# A nanobody interface with ribosomal protein uS19

The target is small ribosomal subunit protein uS19 from Latilactobacillus sakei subsp. sakei: MSRSLKKGPFADAHLLNKIEAQADSEKKQVIKTWSRRSTIFPSFIGYTIAVYDGRKHVPVFISDDMVGHKLGEFVPTRTFHGHGNDDKKTKAR

The starting binder is a 115-residue nanobody: QLQLVESGGGLVQAGGSMRLSCAASRNIIYVRMGWHRQAPGKQRELVAKIVGDYINYADSVKGRFTISRDNTKNTVYLQMNSLKVEDTAVYYCAAFDYASARNYWGQGTQVTVSS

A model of the two together, with the target as the first chain:
């Protein structure tokens, strides 16, 4: 029965390290992360975390009602809209 | 709900070495572990802290003390070299659990450095 190995909440080490780097700071800077899959822990409340959406980092202020959700839930991924015209132009020009 | 037990303290001559251990009652994956110390008549001060791969030391111990961790044993160590009389203090293991935003403290272990 595989449900006995139920995953607990997850947070990427790189995100925790960035939070730790400014934990004692008077002035909190925006923390950039690519970790859309990290769970928002209670200790993240009050930080602004800029989450990558495939193009840029979008700032998200963490409030207590967000705890337990994944960071990526608050930042929609960029949808690929173009085909061959915008991002995949040939070098023949 | 996280219990911390320090060990390894005692008496040592100046210039000597000593290793402190702090055993945690559960895994410390999302836990900032650290050592603080309090000398007689002084405020408690941070000595060293570790979370993941990131380590920070107080200036007064840099180059002499090394913090490390063994996640398979849920244990954090403080290797103290080139000890000075002013390193005499009660050393406390401290933990901040990022997953719960809770702080935990051990009971402390006495380190006495004699000249």
């Amino acid at each position: 029965m595989s449900r006995s190995l139920k995953k607990g909440p997850f947070a990427d080490a790189h995100l925790l390290n960035k939070i730790e780097a400014q934990a004692d700071s008077e002035k909190k800077q925006v923390i950039k992360t690519w970790s859309r899959r990290s769970t928002i822990f209670p200790s993240f409340i009050g930080y602004t975390i800029a989450v990558y959406d495939g193009r840029k980092h979008v700032p998200v202020f963490i409030s207590d009602d967000m705890v337990g959700h994944k960071l990526g839930e608050f930042v929609p991924t960029r949808t690929f809209h173009g085909h061959g015209n915008d991002d995949k132009k040939t070098k023949a020009r | 709900q996280l219990q911390l037990v320090e060990s390894g303290g005692g008496l040592v001559q100046a210039g000597g070495s000593m290793r402190l251990s702090c055993a945690a009652s559960r895994n410390i994956i999302y836990v900032r572990m650290g050592w603080h110390r309090q000398a007689p008549g002084k405020q408690r001060e941070l000595v060293a802290k570790i979370v993941g791969d990131y380590i920070n030391y107080a200036d007064s111990v840099k180059g002499r003390f090394t913090i490390s961790r063994d996640n398979t044993k849920n244990t954090v160590y403080l290797q103290m070299n080139s000890l000075k009389v002013e390193d005499t203090a009660v050393y406390y293991c401290a933990a901040f659990d990022y997953a719960s935003a809770r702080n935990y403290w051990g009971q402390g272990t006495q380190v006495t450095v004699s000249s």

Residues are numbered sequentially along each chain, not by an antibody scheme. On the target, the site includes loop residues P9, F10, A11 and F41, a helical face bearing A13, L16, N17, I19, E20, A21 and D24, and the helical residues P42, S43 and F44. Every structure and outcome here is a computed prediction, unconfirmed by experiment.

The nanobody uses all three binding loops: Y30 and R32 come from CDR1, K49 and V51 from CDR2, and F96, Y98, A99 and A101 from CDR3. Each candidate is made from the working design, the best so far, and compared with it.

## The hydrophobic patch and the acidic pair

Does A99Y improve or worsen predicted binding? Neither; it looks neutral. In CDR3, A99 rests against target F41, and tyrosine also reaches target P9. The extra contact brings no clear benefit, so the working design keeps alanine.

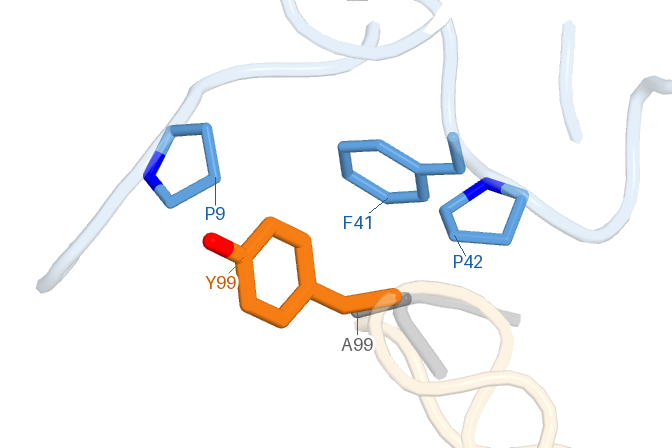
A99Y is shown near target P9, F41 and P42, with the old side chain gray, the new one orange and target residues blue. Here and below, any dashes link polar atoms that lie close in one sampled model; the discussion ignores those that don't recur across predictions.

Do Y30W and K49Y make the modelled binding better? No, they make it worse, and neither is kept. Binder Y30 lies against target F10, A11, L16 and F41 and hydrogen-bonds to the A11 backbone, while binder K49 forms salt bridges with target E20 and D24. The candidate cannot be placed reliably, so crowding by tryptophan and loss of the lysine's charge are only possible causes.

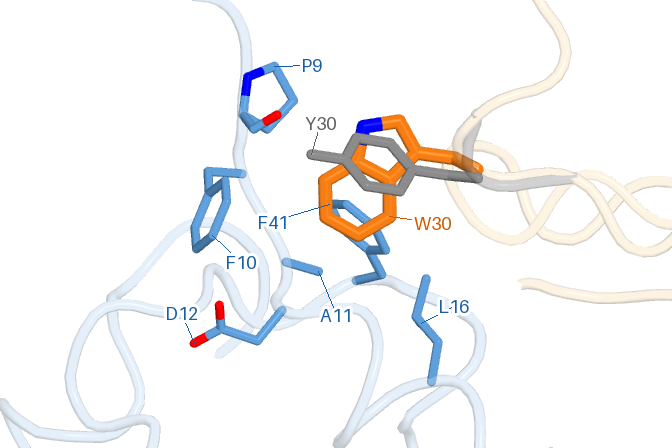
Y30W is overlaid on the earlier pose, near target F10, A11, L16 and F41.

Is the candidate with R32S and D53S predicted to bind worse than the working design? Yes, and it is set aside. Binder R32 forms a salt bridge with target E20, whereas D53 in CDR2 only grazes target N17. Serine is short and uncharged and cannot replace that bridge, but the new pose is uncertain and either substitution could be responsible.

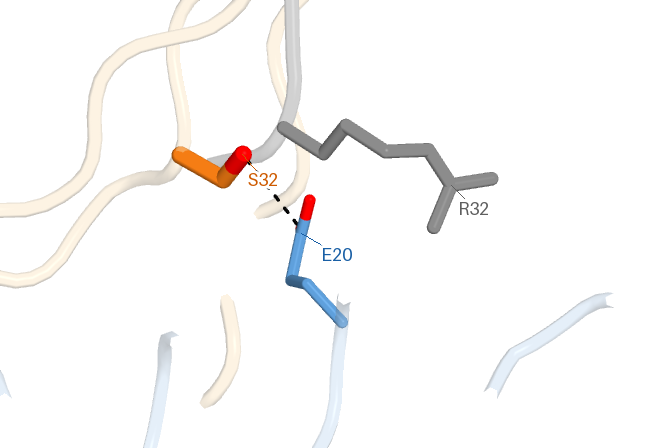
R32S is shown with target E20.

Could R32M with Y54P boost predicted affinity? No, the pair likely reduces it greatly and is dropped. Methionine keeps much of arginine's length but has no charge to offer target E20. Y54 in CDR2 only brushes target N17, though proline could distort the loop's backbone. With no dependable pose, these explanations remain guesses.

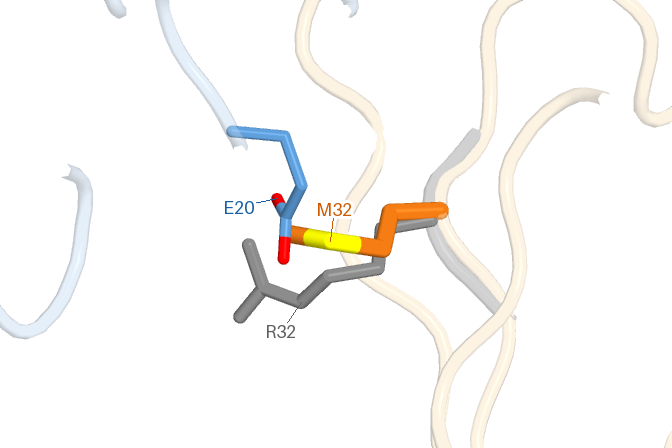
R32M is overlaid on the earlier pose, beside target E20.

Do Y30V and D53M improve or worsen modelled binding? They worsen it, so the working design stands. Valine is probably too short to span the target patch from F10 to F41 as tyrosine does. However, methionine also replaces a charged residue near target N17, and the candidate's placement is too uncertain to show what either does.

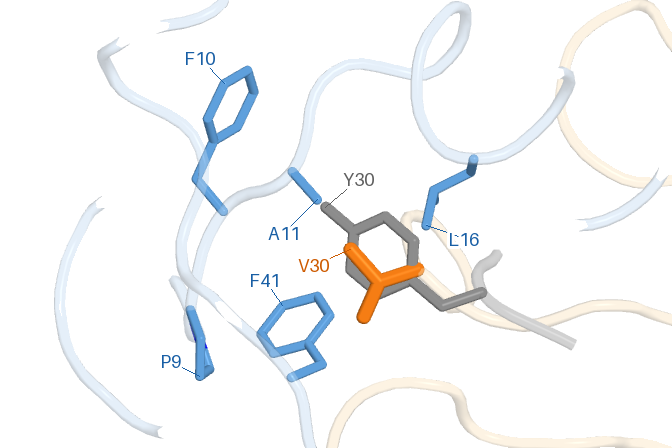
Y30V is shown with target P9, F10, A11, L16 and F41.

Do Y30F and R32G make the nanobody a better predicted binder? No, it is expected to bind worse, and both are discarded. Phenylalanine retains the ring that meets the hydrophobic patch but lacks the hydroxyl, and glycine removes the side chain that pairs with target E20. No reliable pose emerges, and this pair cannot tell us whether phenylalanine alone is tolerated.

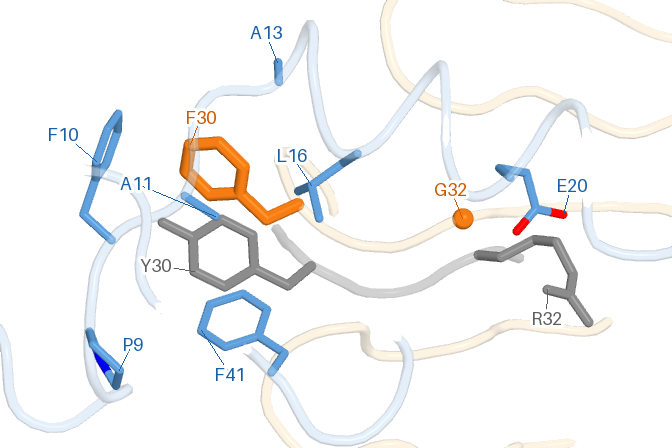
Y30F and R32G are shown with target residues including F10, L16, E20 and F41.

Is the candidate with R32E and S100I worse in computed binding? Yes, and it is not kept. Glutamate puts a negative charge where arginine pairs with target E20, so repulsion is plausible, although the new contacts are unresolved. S100 in CDR3 only skims target P42, and the isoleucine's share of the loss is unknown.

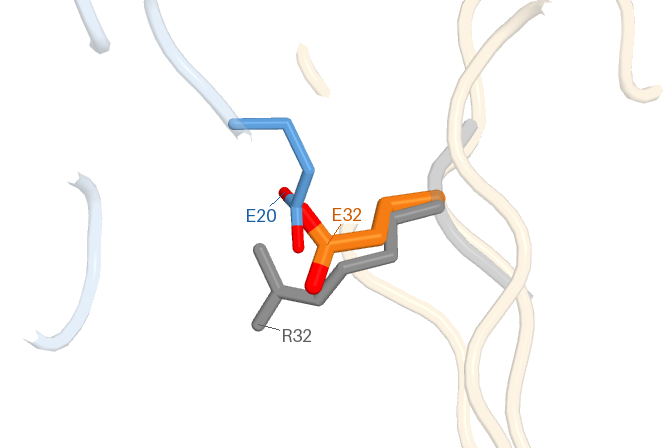
R32E is overlaid on the earlier pose, beside target E20.

## The helical face and its neighboring loops

Could V51I and A99E boost predicted affinity? Yes, they likely boost it greatly, and both enter the working design. Binder V51 touches target E20, and the larger isoleucine keeps that contact while reaching target L16, a suitable hydrophobic partner. Glutamate at binder position 99 keeps target F41 and adds P9. Fuller packing may explain the gain, but neither substitution can take the credit alone.

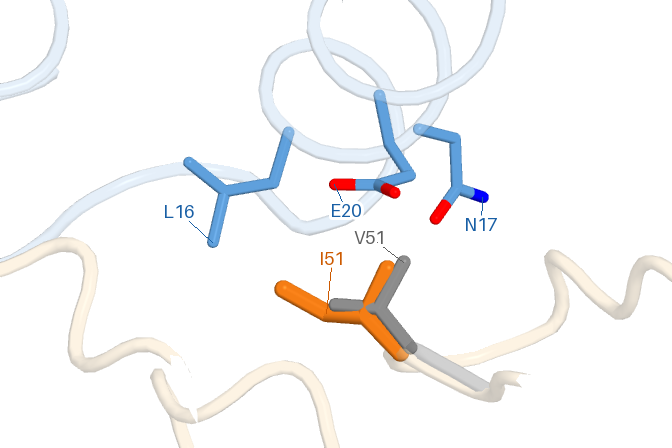
V51I is shown with target L16, N17 and E20.

Do Y30M and G52Y improve or worsen predicted binding? They worsen it sharply and are left behind. Methionine gives up the flat ring that covers the target's hydrophobic patch. In CDR2, G52 sits just within reach of target N17, where tyrosine may be too bulky. Both ideas are inferences, since the candidate has no trustworthy pose.

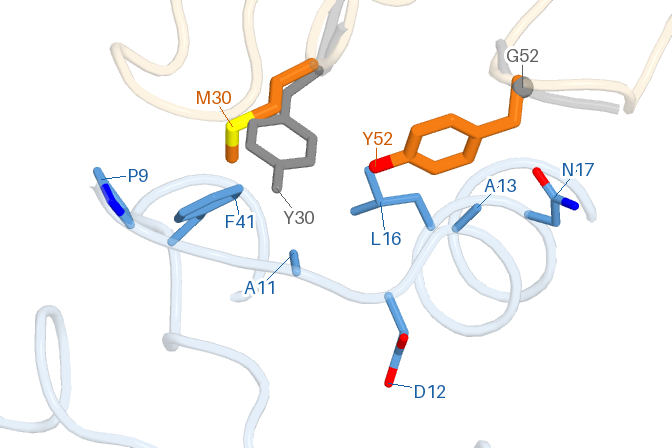
Y30M and G52Y are overlaid on the earlier pose, near target A11, A13, L16, N17 and F41.

Does Y98T make the modelled binding better? No, it is far worse, so Y98 stays. This CDR3 tyrosine nestles against target L16, I19 and S43, hydrogen-bonds to target E20, and bonds through its backbone to S43. The threonine candidate cannot be positioned with confidence, but so short a side chain is unlikely to bridge both helical parts of the site.

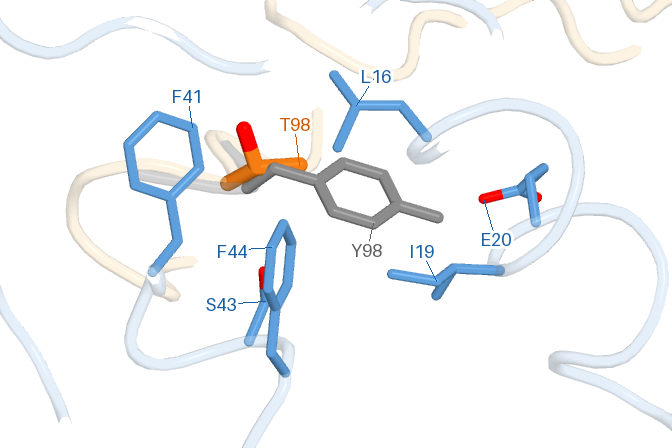
Y98T is overlaid on the earlier pose, near target L16, I19, E20 and S43.

Is the D53V candidate predicted to bind worse than the working design? Yes, far worse, and aspartate is retained. D53 hardly meets target N17, and valine makes no lasting target contact. Elsewhere, binder K49 loses its salt bridge to target D24 and binder Y54 leaves target A21, although binder Y30 gains a hydrogen bond to the target P9 backbone. D53 may therefore help position CDR2.

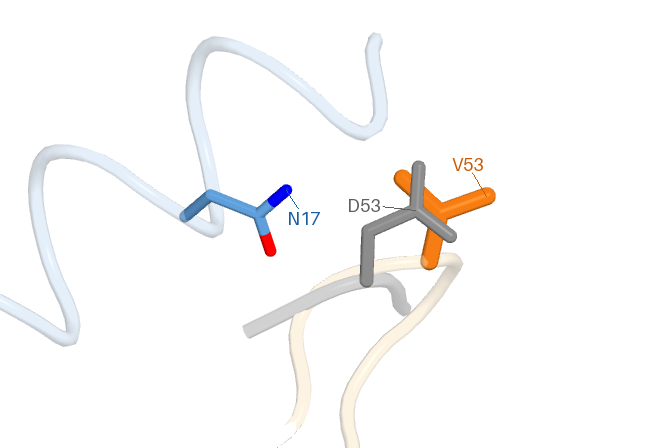
D53V is shown with target N17.

Could Y30N with F96Y boost computed affinity? No, the pair likely reduces it greatly and is rejected. Binder N30 hydrogen-bonds to the backbone of target P9 and A11 and still touches F41, but loses the packing against F10, A11 and L16. Either ring at binder position 96 meets target S43. Binder K49 also loses its bridge to target D24, and binder Y54 shifts from target E20 and A21 to A13 and H14.

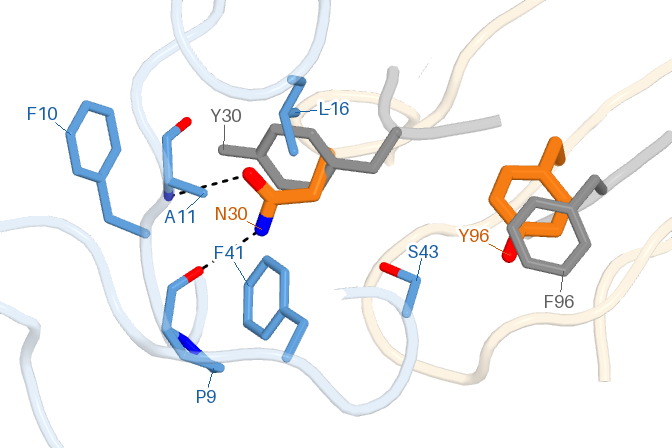
Y30N and F96Y are shown with target P9, F10, A11, L16, F41 and S43.

Does K49Y alone improve or worsen predicted binding? It worsens it greatly, so lysine remains. K49 pairs with both target E20 and D24, which lie about one helical turn apart. Although the new pose is uncertain, a neutral tyrosine cannot form either salt bridge, which suggests that the positive charge matters here.

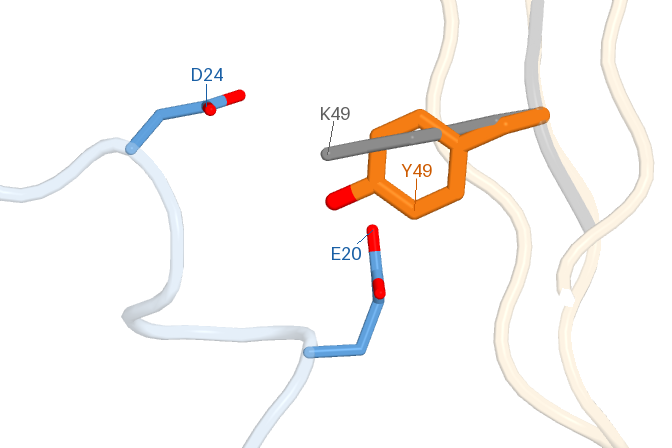
K49Y is overlaid on the earlier pose, beside target E20 and D24.

Do I51R and Y98L make the nanobody a better predicted binder? No, it is expected to bind far worse, and neither is adopted. Arginine brings charge and length where isoleucine fits against target L16 and E20, while leucine lacks the ring and hydroxyl that Y98 presents to the same helix. The candidate has no credible placement, and the two effects cannot be separated.

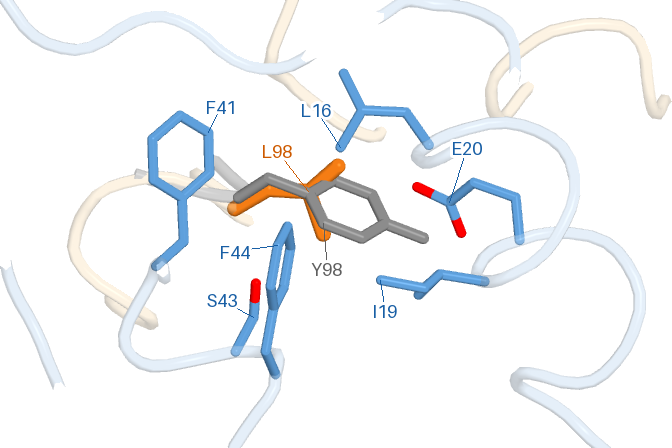
Y98L is shown with target L16, I19, E20, F41, S43 and F44.

## Around target P9, F41 and P42

Is the candidate with V31I and E99A worse in modelled binding? Yes, so the working design is unchanged. Position 31 in CDR1 has no consistent target contact with either side chain. Returning binder position 99 to alanine keeps target F41 but gives up P9. A longer side chain may help there, though an indirect effect of V31I is also possible.

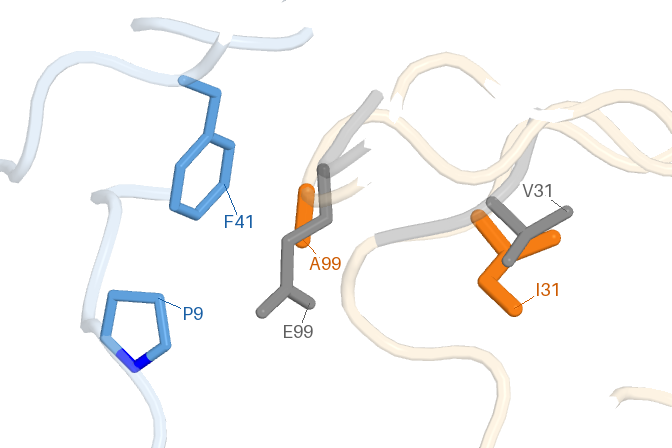
E99A and V31I are shown with target P9 and F41.

Could S100T boost predicted affinity? Yes, it likely does, and T100 joins the working design. Serine and threonine both make only glancing contact with target P42, so the contacts do not explain the gain. The branched threonine might steady CDR3.

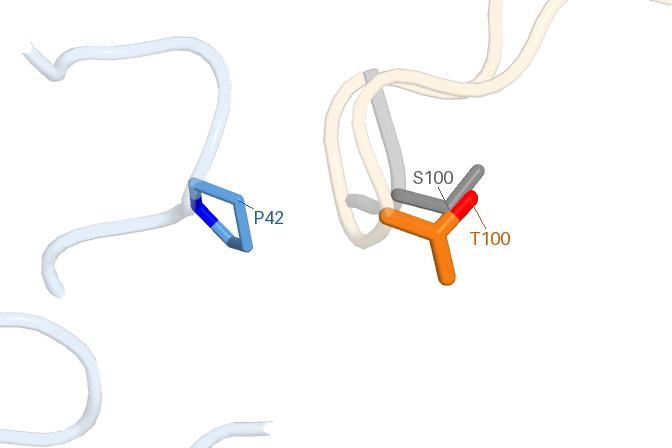
S100T is shown with target P42.

Does E99R improve or worsen computed binding? Neither; it looks about level, and glutamate stays. Arginine keeps the contact with target F41 and loses the one with P9. Since reversing the charge changes so little, neither a particular charge nor the P9 contact appears essential at this position.

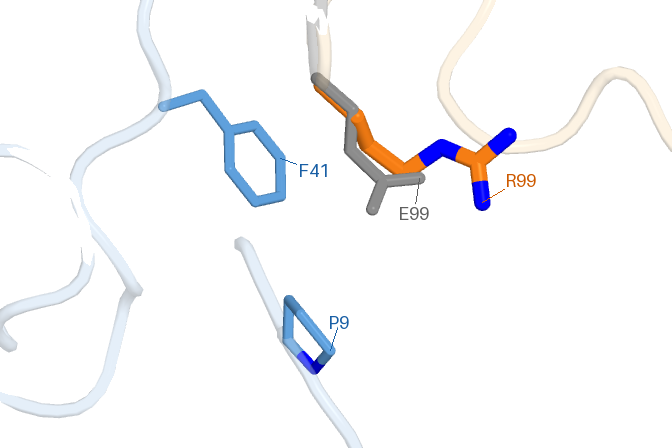
E99R is shown with target P9 and F41.

Does Y30N alone make the modelled binding better? No, it is far worse, and tyrosine is kept. Asparagine touches target F41 and hydrogen-bonds to the P9 backbone, but loses F10, A11 and L16. Binder Y54 again moves from target E20 and A21 to A13 and H14. A polar bond seems a poor exchange for the ring's broad packing, and this substitution may well account for the loss seen with F96Y.

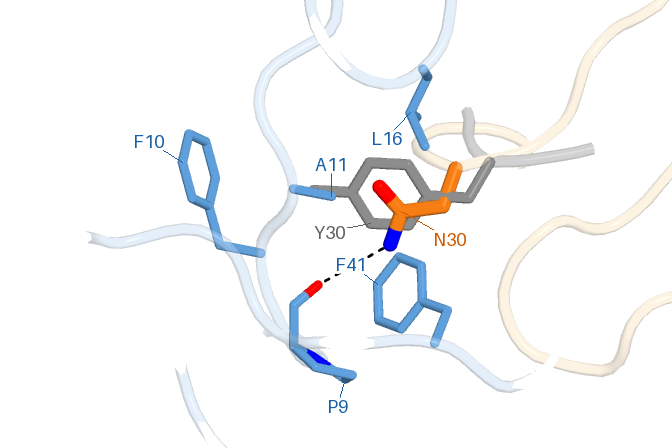
Y30N is shown with target P9, F10, A11, L16 and F41.

Is the candidate with G52N and E99M predicted to bind worse than the working design? No, it is better, and both substitutions are carried forward. Where glycine scarcely reaches target N17, binder N52 hydrogen-bonds to it, rests against target A13 and bonds to the A13 backbone. Binder M99 meets target P9 and F41 as glutamate does, but is a more natural match for their nonpolar surfaces. Either change, or both, may supply the gain.

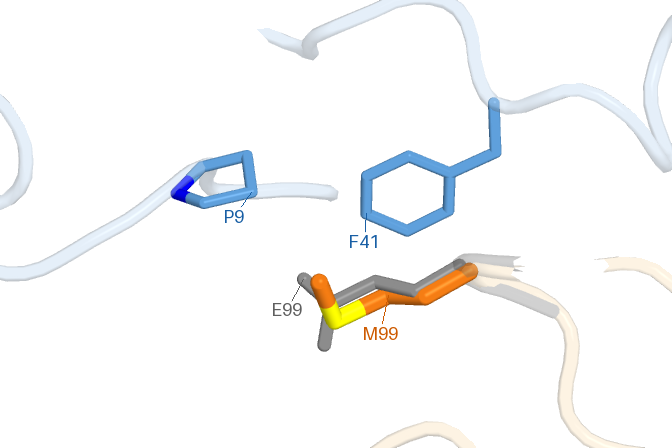
E99M is shown with target P9 and F41.

## The interface as a whole

The best design overall carries V51I, G52N, A99M and S100T. It has a confidently modelled interface and is predicted to bind far better than the starting nanobody.

Its sequence is: QLQLVESGGGLVQAGGSMRLSCAASRNIIYVRMGWHRQAPGKQRELVAKIINDYINYADSVKGRFTISRDNTKNTVYLQMNSLKVEDTAVYYCAAFDYMTARNYWGQGTQVTVSS

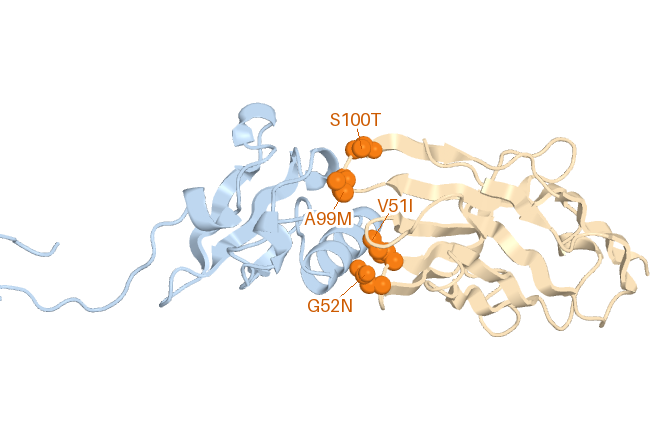
The final complex shows the target in pale blue and the binder in pale orange, with side chains that differ from the start as orange spheres.

The predictions favor two tyrosines on the binder: Y30 over target F10, A11, L16 and F41, and Y98 reaching from target L16, I19 and E20 to S43 and F44. They also favor positive charge facing target E20 and D24. The evidence is direct for binder K49 and less certain for R32, which is only ever changed alongside another residue.

Around these anchors, the favored binder has a hydrophobic I51 against target L16, a small polar N52 bonding to target A13 and N17, and Y54 lying along the helix with a hydrogen bond to target D24. In CDR3, F96 and A101 meet target S43, and threonine is preferred to serine at position 100. Position 99 accepts varied side chains beside target F41, with methionine in the best design.

The predictions disfavor trading either anchoring tyrosine for a small polar residue, removing the positive charges opposite the acidic pair, or replacing binder D53 with valine, even though that aspartate has almost no contact with the target.